# Fitting a minibinder to a MazF family toxin

The surface this binder covers is made of strands, helices and loops, with greasy side chains set among charged ones. It belongs to a MazF family protein from Companilactobacillus, the toxin component of a toxin-antitoxin system.

Target sequence: MNRKTTKSDDILVLYVSFVDSNGGKKRPVLVVETTDDAFTFFSLTTQYDKKSDKIKKQYYKIKKWKKAGLLKQTYVDIGKIREISFKSKIDFYKIGELTIDDITGLSEFIEKFYQ

The starting minibinder, 94 residues long: MRREARAKPAYEKGDTLIVLLLLKIGDKVVRARGEYDFKTRIVRAYFPTRDGKRSLIKEISFYDLVNSDRYPGANERENAVLRRLAKALRLYFR

All structures and binding outcomes here are computed, and none has been tested by experiment. Each variant is made from the working design, meaning the best binder so far, and is compared with it. Mutations are always in the binder.

## The binder's sheet and the loop leading into it

The first variant changes leucine 22 to serine and arginine 50 to threonine. Binder Leu22, on the second strand, rests against target Ser107, while Arg50, in a binder loop, has no lasting contact. Would you expect this pair to help the binder engage the target?

Result: No, it should hinder engagement severely, and the starting design stays. The binder can no longer be placed reliably. Loss of leucine's nonpolar bulk is a plausible cause, but the two mutations cannot be separated.

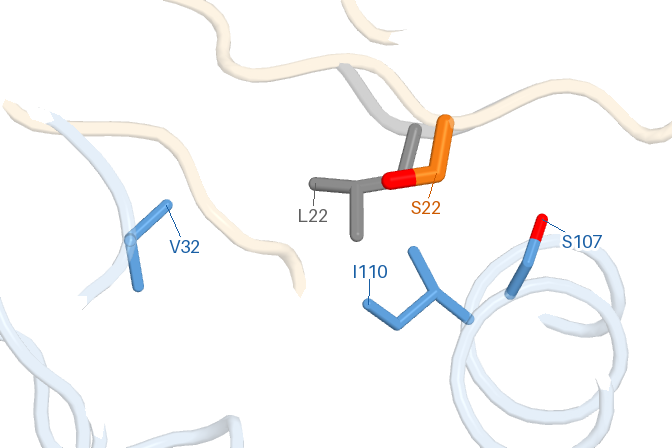
Leucine 22 to serine near target Val32, Ser107 and Ile110, with the old side chain gray, the new one orange and target residues blue. Here and below, any dashes link polar atoms that lie close in one sampled model; the text goes by what most predictions agree on, which may be fewer bonds.

On the binder's third strand, Arg33 forms a salt bridge with target Glu33. What is the expected binding outcome of changing arginine 33 to glutamine?

Result: Probably unchanged binding, so arginine stays. Glutamine only grazes target Glu33, which suggests that the salt bridge adds little, as is common for charge pairs that compete with water.

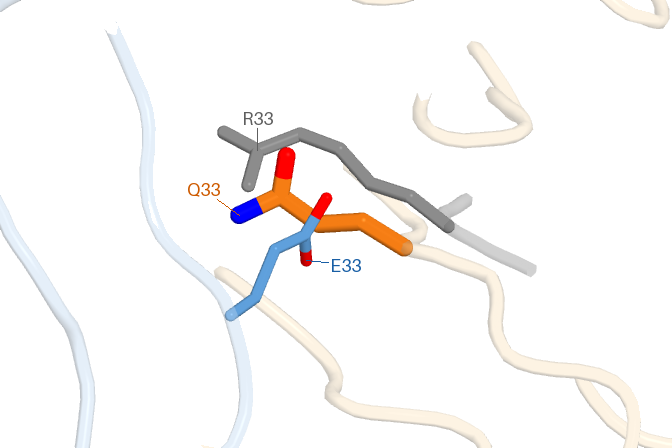
Arginine 33 to glutamine beside target Glu33.

Binder Leu20, on the second strand, nestles against target Val32, Thr40 and Ile81. Where does a variant changing leucine 20 to lysine stand relative to the working design?

Result: Far behind in predicted binding, and it is dropped. No dependable bound arrangement emerges. Lysine probably brings a charge into a largely nonpolar patch that cannot make up for the water it must shed.

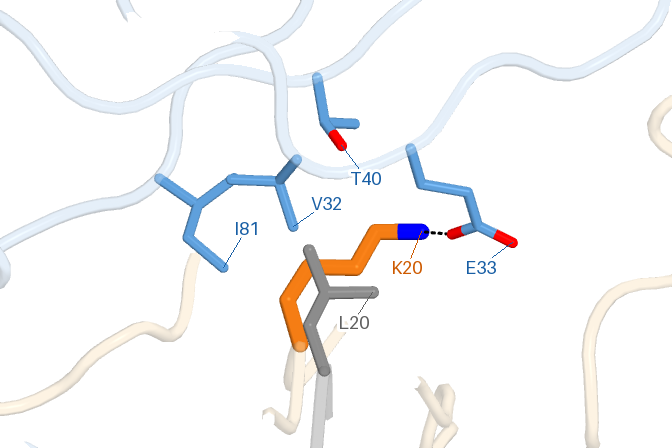
Leucine 20 to lysine among target Val32, Glu33, Thr40 and Ile81.

In the binder's opening loop, Lys8 touches target Ile78 and Gly79, hydrogen bonds to Gln58 and has a backbone hydrogen bond to Tyr114. Does changing lysine 8 to leucine compromise binding?

Result: No, it is a predicted improvement, and Leu8 joins the working design. Leucine lies against target Phe113 and Tyr114, and binder Glu4 gains contact with target Lys54. The aromatic rings likely offer a greasy side chain enough to outweigh the lost hydrogen bonds.

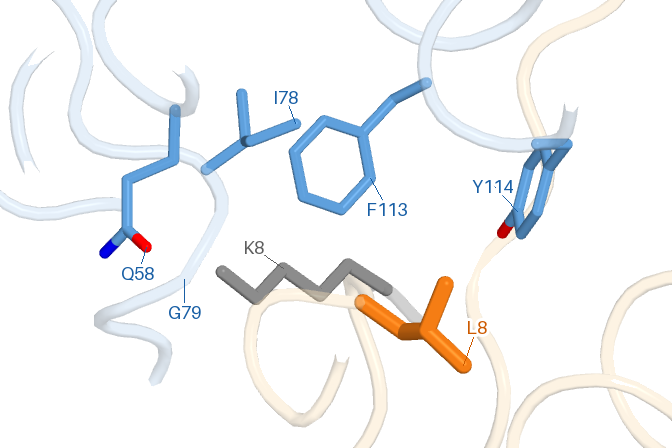
Lysine 8 to leucine with target Gln58, Ile78, Gly79, Phe113 and Tyr114.

Binder Ala10, on the first strand, just brushes target Ile81. Would you expect changing alanine 10 to tyrosine to help?

Result: No, it should greatly hinder engagement, and alanine stays. The modelled complex becomes uncertain. A large ring may disturb the binder's own packing, though the contacts do not reveal the cause.

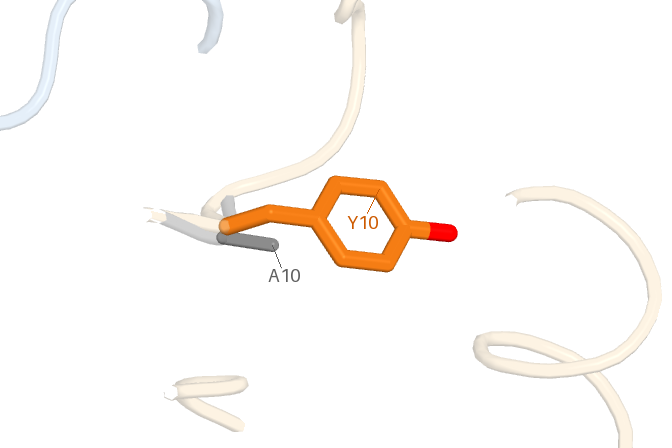
Alanine 10 to tyrosine, with no target residue close enough to draw.

Binder Leu8 leans on target Phe113 and Tyr114. Nearby, binder Tyr11 lies across target Thr40, Ile81 and Glu83, hydrogen bonding to the threonine and the glutamate. What is the expected outcome of changing leucine 8 to glutamate along with tyrosine 11 to phenylalanine?

Result: Probably much diminished binding, with no trustworthy placement, so neither is kept. Glutamate puts a charge beside aromatic rings, and phenylalanine lacks tyrosine's hydrogen-bonding hydroxyl. Either or both could be responsible.

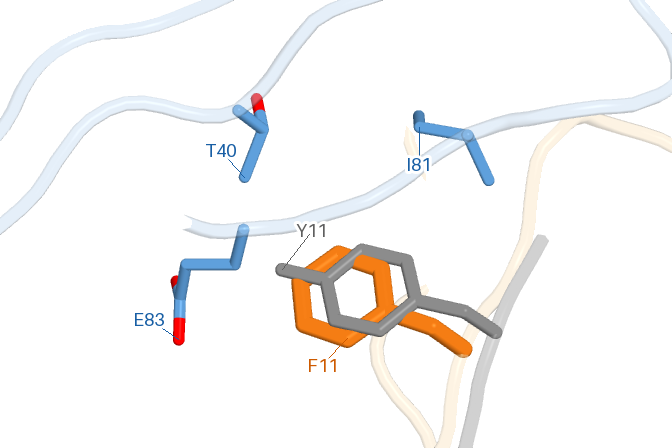
Tyrosine 11 to phenylalanine near target Thr40, Ile81 and Glu83.

## The helix beside target Tyr114

Binder Lys13, on the first strand, makes a salt bridge with target Glu83, and Leu91, in the binder's second helix, meets target Tyr114. Where does changing lysine 13 to tyrosine and leucine 91 to isoleucine leave the variant?

Result: Far behind the working design in predicted binding, and both are discarded. Its position on the target is unresolved. The missing charge pair, or a side chain less suited to a helix, might explain this.

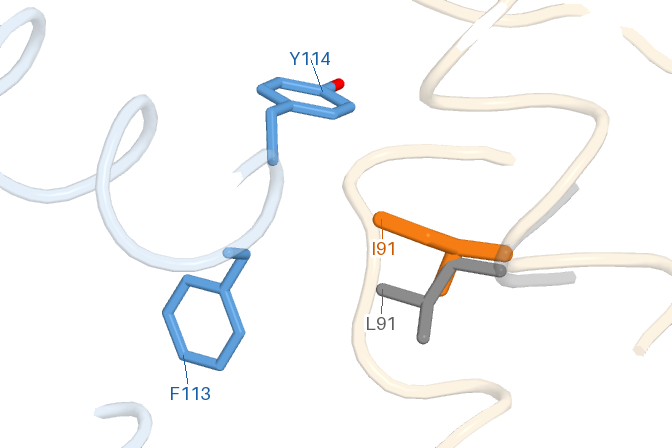
Leucine 91 to isoleucine beside target Phe113 and Tyr114.

In the same binder helix, Ala88 sits against target Tyr114. Does changing alanine 88 to valine compromise binding?

Result: Yes, it is predicted to, so alanine remains. Although larger, valine makes only glancing contact with the ring. Its branch close to the backbone may prevent the snug approach that a methyl group allows.

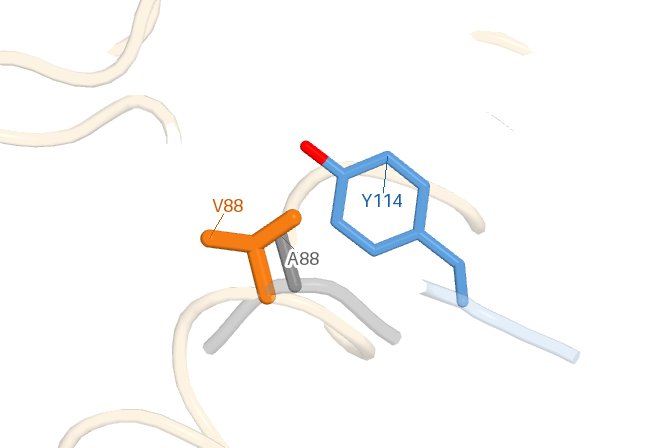
Alanine 88 to valine beside target Tyr114.

## Across the face of the binder's sheet

Binder Arg31, on the third strand, touches target Ser8 and forms a salt bridge with target Asp9. Would you expect changing arginine 31 to alanine to help the binder engage?

Result: No, it should hinder engagement badly, and it is set aside. No convincing complex is found, probably because alanine has neither the reach nor the charge to hold the aspartate.

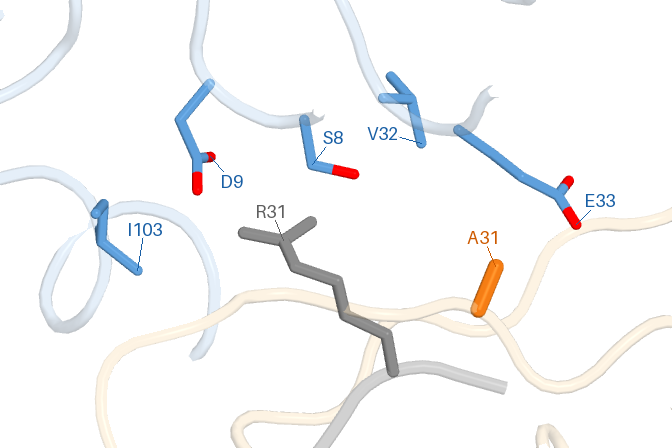
Arginine 31 to alanine with target Ser8, Asp9, Val32, Glu33 and Ile103.

Binder Arg31 therefore still pairs with target Asp9. What is the expected outcome of changing arginine 31 to phenylalanine?

Result: Probably greatly diminished binding, again without a reliable placement, and arginine stays. Since a bulky replacement fails as a small one does, the position seems to need arginine's charge or hydrogen bonding.

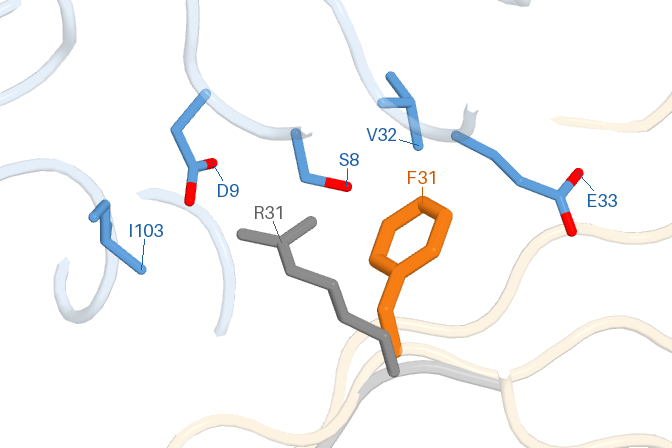
Arginine 31 to phenylalanine, laid onto the earlier design's pose, with target Ser8, Asp9, Val32, Glu33 and Ile103.

Further along the strand, binder Arg33 lies against target Glu33 and pairs with its charge. Where does a variant changing arginine 33 to asparagine stand?

Result: Behind the working design in predicted binding, so it is not kept. Asparagine hydrogen bonds to target Glu33, while binder Tyr11 loses its hydrogen bond to target Thr40. Because neutral glutamine is tolerated, lost charge alone is an unlikely explanation. The shorter side chain may shift the sheet as it reaches its partner.

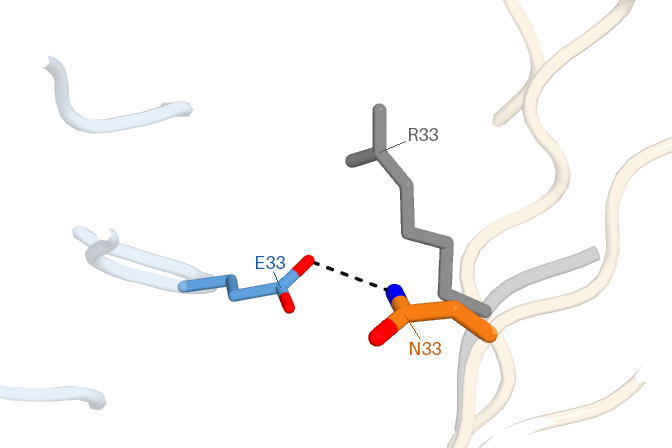
Arginine 33 to asparagine beside target Glu33.

Binder Asp51, in a loop, skims target Asp36, and binder Gly52, on the fifth strand, lightly meets target Thr34, Thr35 and Asp36. Does changing aspartate 51 to histidine and glycine 52 to histidine compromise binding?

Result: No, it is predicted to match the working design, which stays as it is. Binder His51 still skims the aspartate. His52 settles onto target Thr34, Thr35 and Asp36 and hydrogen bonds to Thr34 and the backbone of target Arg3, but binder Glu4 leaves target Lys54. The gains may merely offset that loss and the cost of taking polar groups out of water.

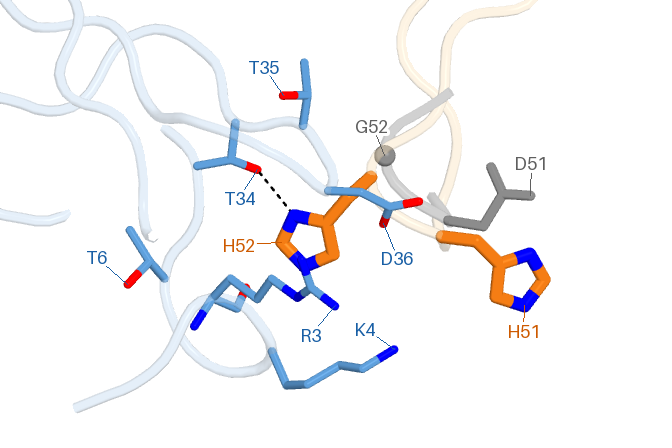
Glycine 52 to histidine and aspartate 51 to histidine near target Arg3, Lys4, Thr6, Thr34, Thr35 and Asp36.

Binder Leu20 still covers target Val32, Thr40 and Ile81. Would you expect changing leucine 20 to lysine to help now that the binder carries Leu8?

Result: No, it should again hinder engagement severely, and leucine stays. The binder finds no secure placement, reinforcing the inference that this patch resists a buried charge.

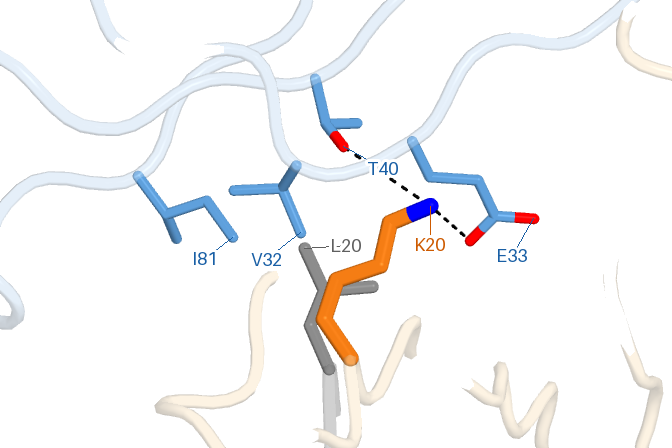
Leucine 20 to lysine with target Val32, Glu33, Thr40 and Ile81.

On the same strand, binder Leu22 contacts Ser107 in a target helix. What is the expected outcome of changing leucine 22 to threonine?

Result: Probably diminished binding, with an uncertain bound arrangement, so it is rejected. Like the earlier serine, threonine is smaller and more polar than leucine, and it likely fills the space against the helix less well.

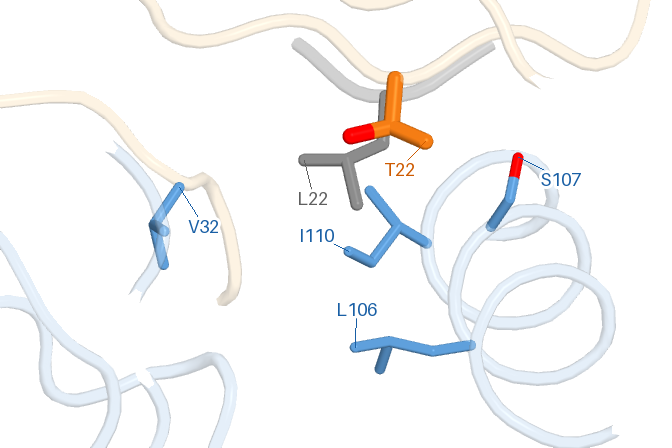
Leucine 22 to threonine near target Val32, Leu106, Ser107 and Ile110.

## The loops and helix around the sheet

Pro9, in the binder's opening loop, presses against target Phe42, Ile110 and Tyr114. Where does a variant changing proline 9 to glycine stand?

Result: Far ahead in predicted binding, and Gly9 is carried forward. Glycine itself only brushes target Phe42, Ile78 and Ile81. However, binder Leu8 now reaches target Ile78 and Ile110, and binder Ala5 gains a backbone hydrogen bond to target Gln58. Removing proline's rigid ring probably lets the loop settle more closely. The gain comes even though binder Tyr11 loses its hydrogen bond to target Thr40, and binder Arg54 its salt bridge with target Glu33.

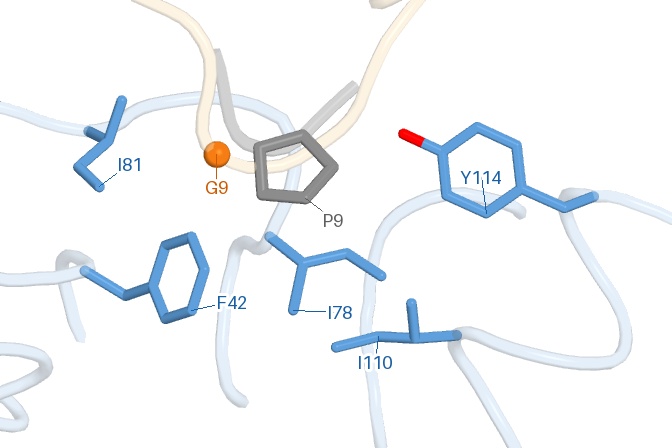
Proline 9 to glycine among target Phe42, Ile78, Ile81, Ile110 and Tyr114.

Binder Pro48, on the fourth strand, has no consistent target contact, while binder Leu91 rests on target Tyr114. Does changing proline 48 to valine and leucine 91 to glutamine compromise binding?

Result: No, it is a computed improvement, and both enter the working design. Val48 meets target Glu33, and Gln91 keeps the contact with the tyrosine. Binder Arg50 now touches target Lys7 and forms backbone hydrogen bonds with target Ser8. Valine may make the strand more regular and so position the following loop, but neither mutation is tested alone.

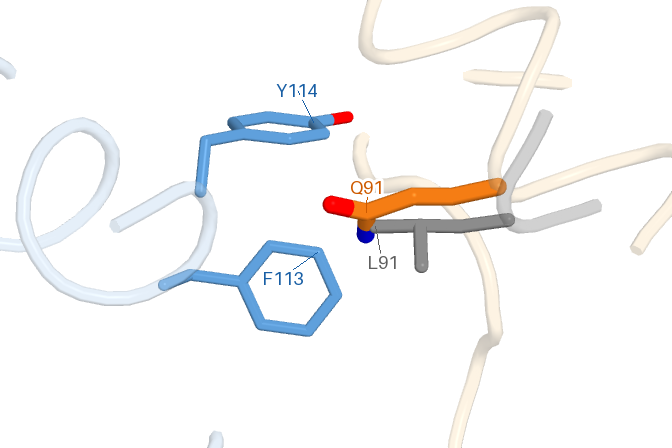
Leucine 91 to glutamine beside target Phe113 and Tyr114.

Binder Gln91 now lies along target Tyr114. Would you expect changing glutamine 91 to isoleucine to help?

Result: No, it should hinder engagement, so glutamine stays. Isoleucine still touches the ring, but binder Arg2 loses target Ile55 and Asp77, and binder Glu4 loses target Lys54. Branching near the helix backbone may alter how the binder sits, though the local contact does not explain the decline.

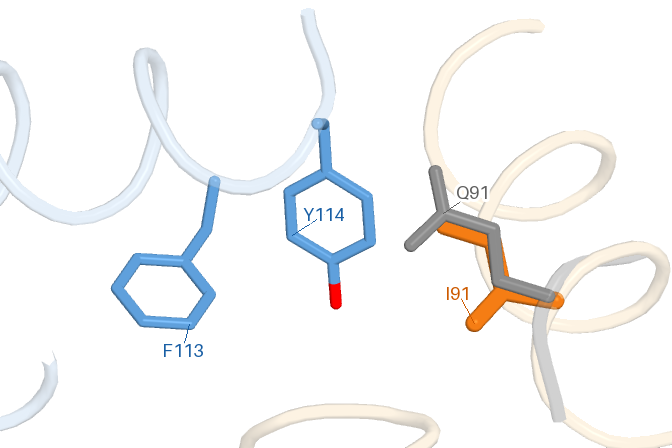
Glutamine 91 to isoleucine beside target Phe113 and Tyr114.

Binder Leu8 fits against target Ile78, Ile110 and Phe113 and has a backbone hydrogen bond to target Tyr114, which binder Ala88 also touches. What is the expected outcome of changing leucine 8 to phenylalanine and alanine 88 to glycine?

Result: Probably much diminished binding, and neither is kept. Phe8 retains target Ile78 and the backbone bond but loses Ile110 and Phe113, while Gly88 scarcely reaches the tyrosine. Binder Arg2 and Glu4 lose their contacts, although the sheet gains some with target Thr104 and Ser107. The ring may fit poorly, glycine may loosen the helix, or both.

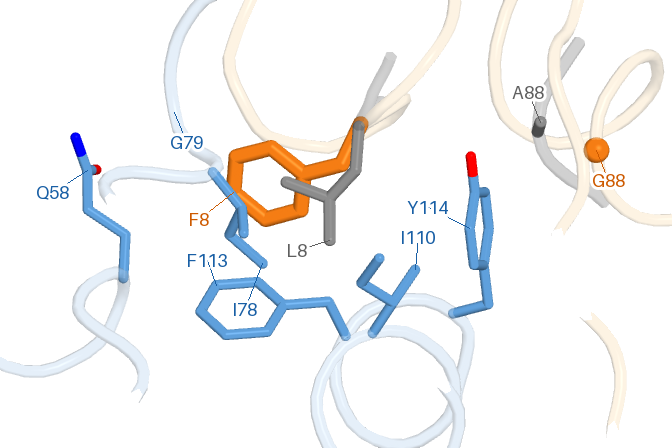
Leucine 8 to phenylalanine and alanine 88 to glycine with target Gln58, Ile78, Gly79, Ile110, Phe113 and Tyr114.

## The whole interface

The best design combines lysine 8 to leucine, proline 9 to glycine, proline 48 to valine and leucine 91 to glutamine. It is predicted to bind far better than the start, with a confidently modelled interface.

Final sequence: MRREARALGAYEKGDTLIVLLLLKIGDKVVRARGEYDFKTRIVRAYFVTRDGKRSLIKEISFYDLVNSDRYPGANERENAVLRRLAKALRQYFR

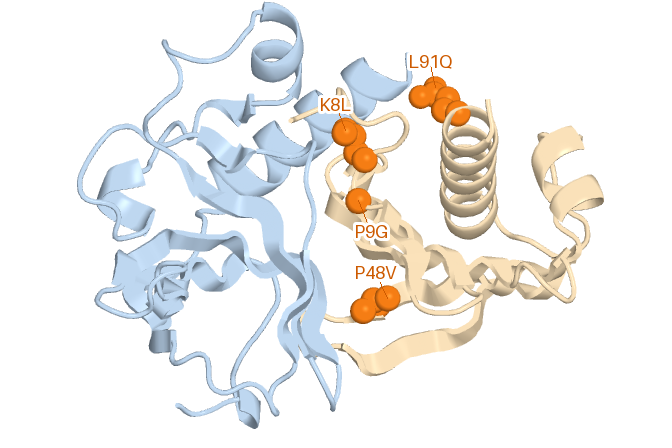
The final complex, with the target pale blue, the binder pale orange and side chains that differ from the start as orange spheres.

The predictions favor leucine at three binder positions: 8, against target Ile78, Ile110 and Phe113; 20, over target Val32, Thr40 and Ile81; and 22, beside target Leu106 and Ser107. They also favor glycine at 9, apparently because it lets its neighbors fit, and arginine at 31, facing target Asp9. Against target Tyr114, they prefer a small alanine at 88 and glutamine over isoleucine at 91. Valine at 48 is supported in combination with that glutamine. Binder Tyr11 and Lys13, which hold target Glu83, seem worth keeping, though each is changed only as part of a pair.

The same predictions advise against lysine at binder position 20, small polar residues at 22, nonpolar replacements at 31, a bulky tyrosine at 10, and side chains that branch near the backbone at 88 or 91. Position 33 accepts glutamine but fares worse with the shorter asparagine. Overall, they favor a binder with well-fitted nonpolar side chains, a positive partner for target Asp9, and loops able to bring their backbones within hydrogen-bonding reach of the target.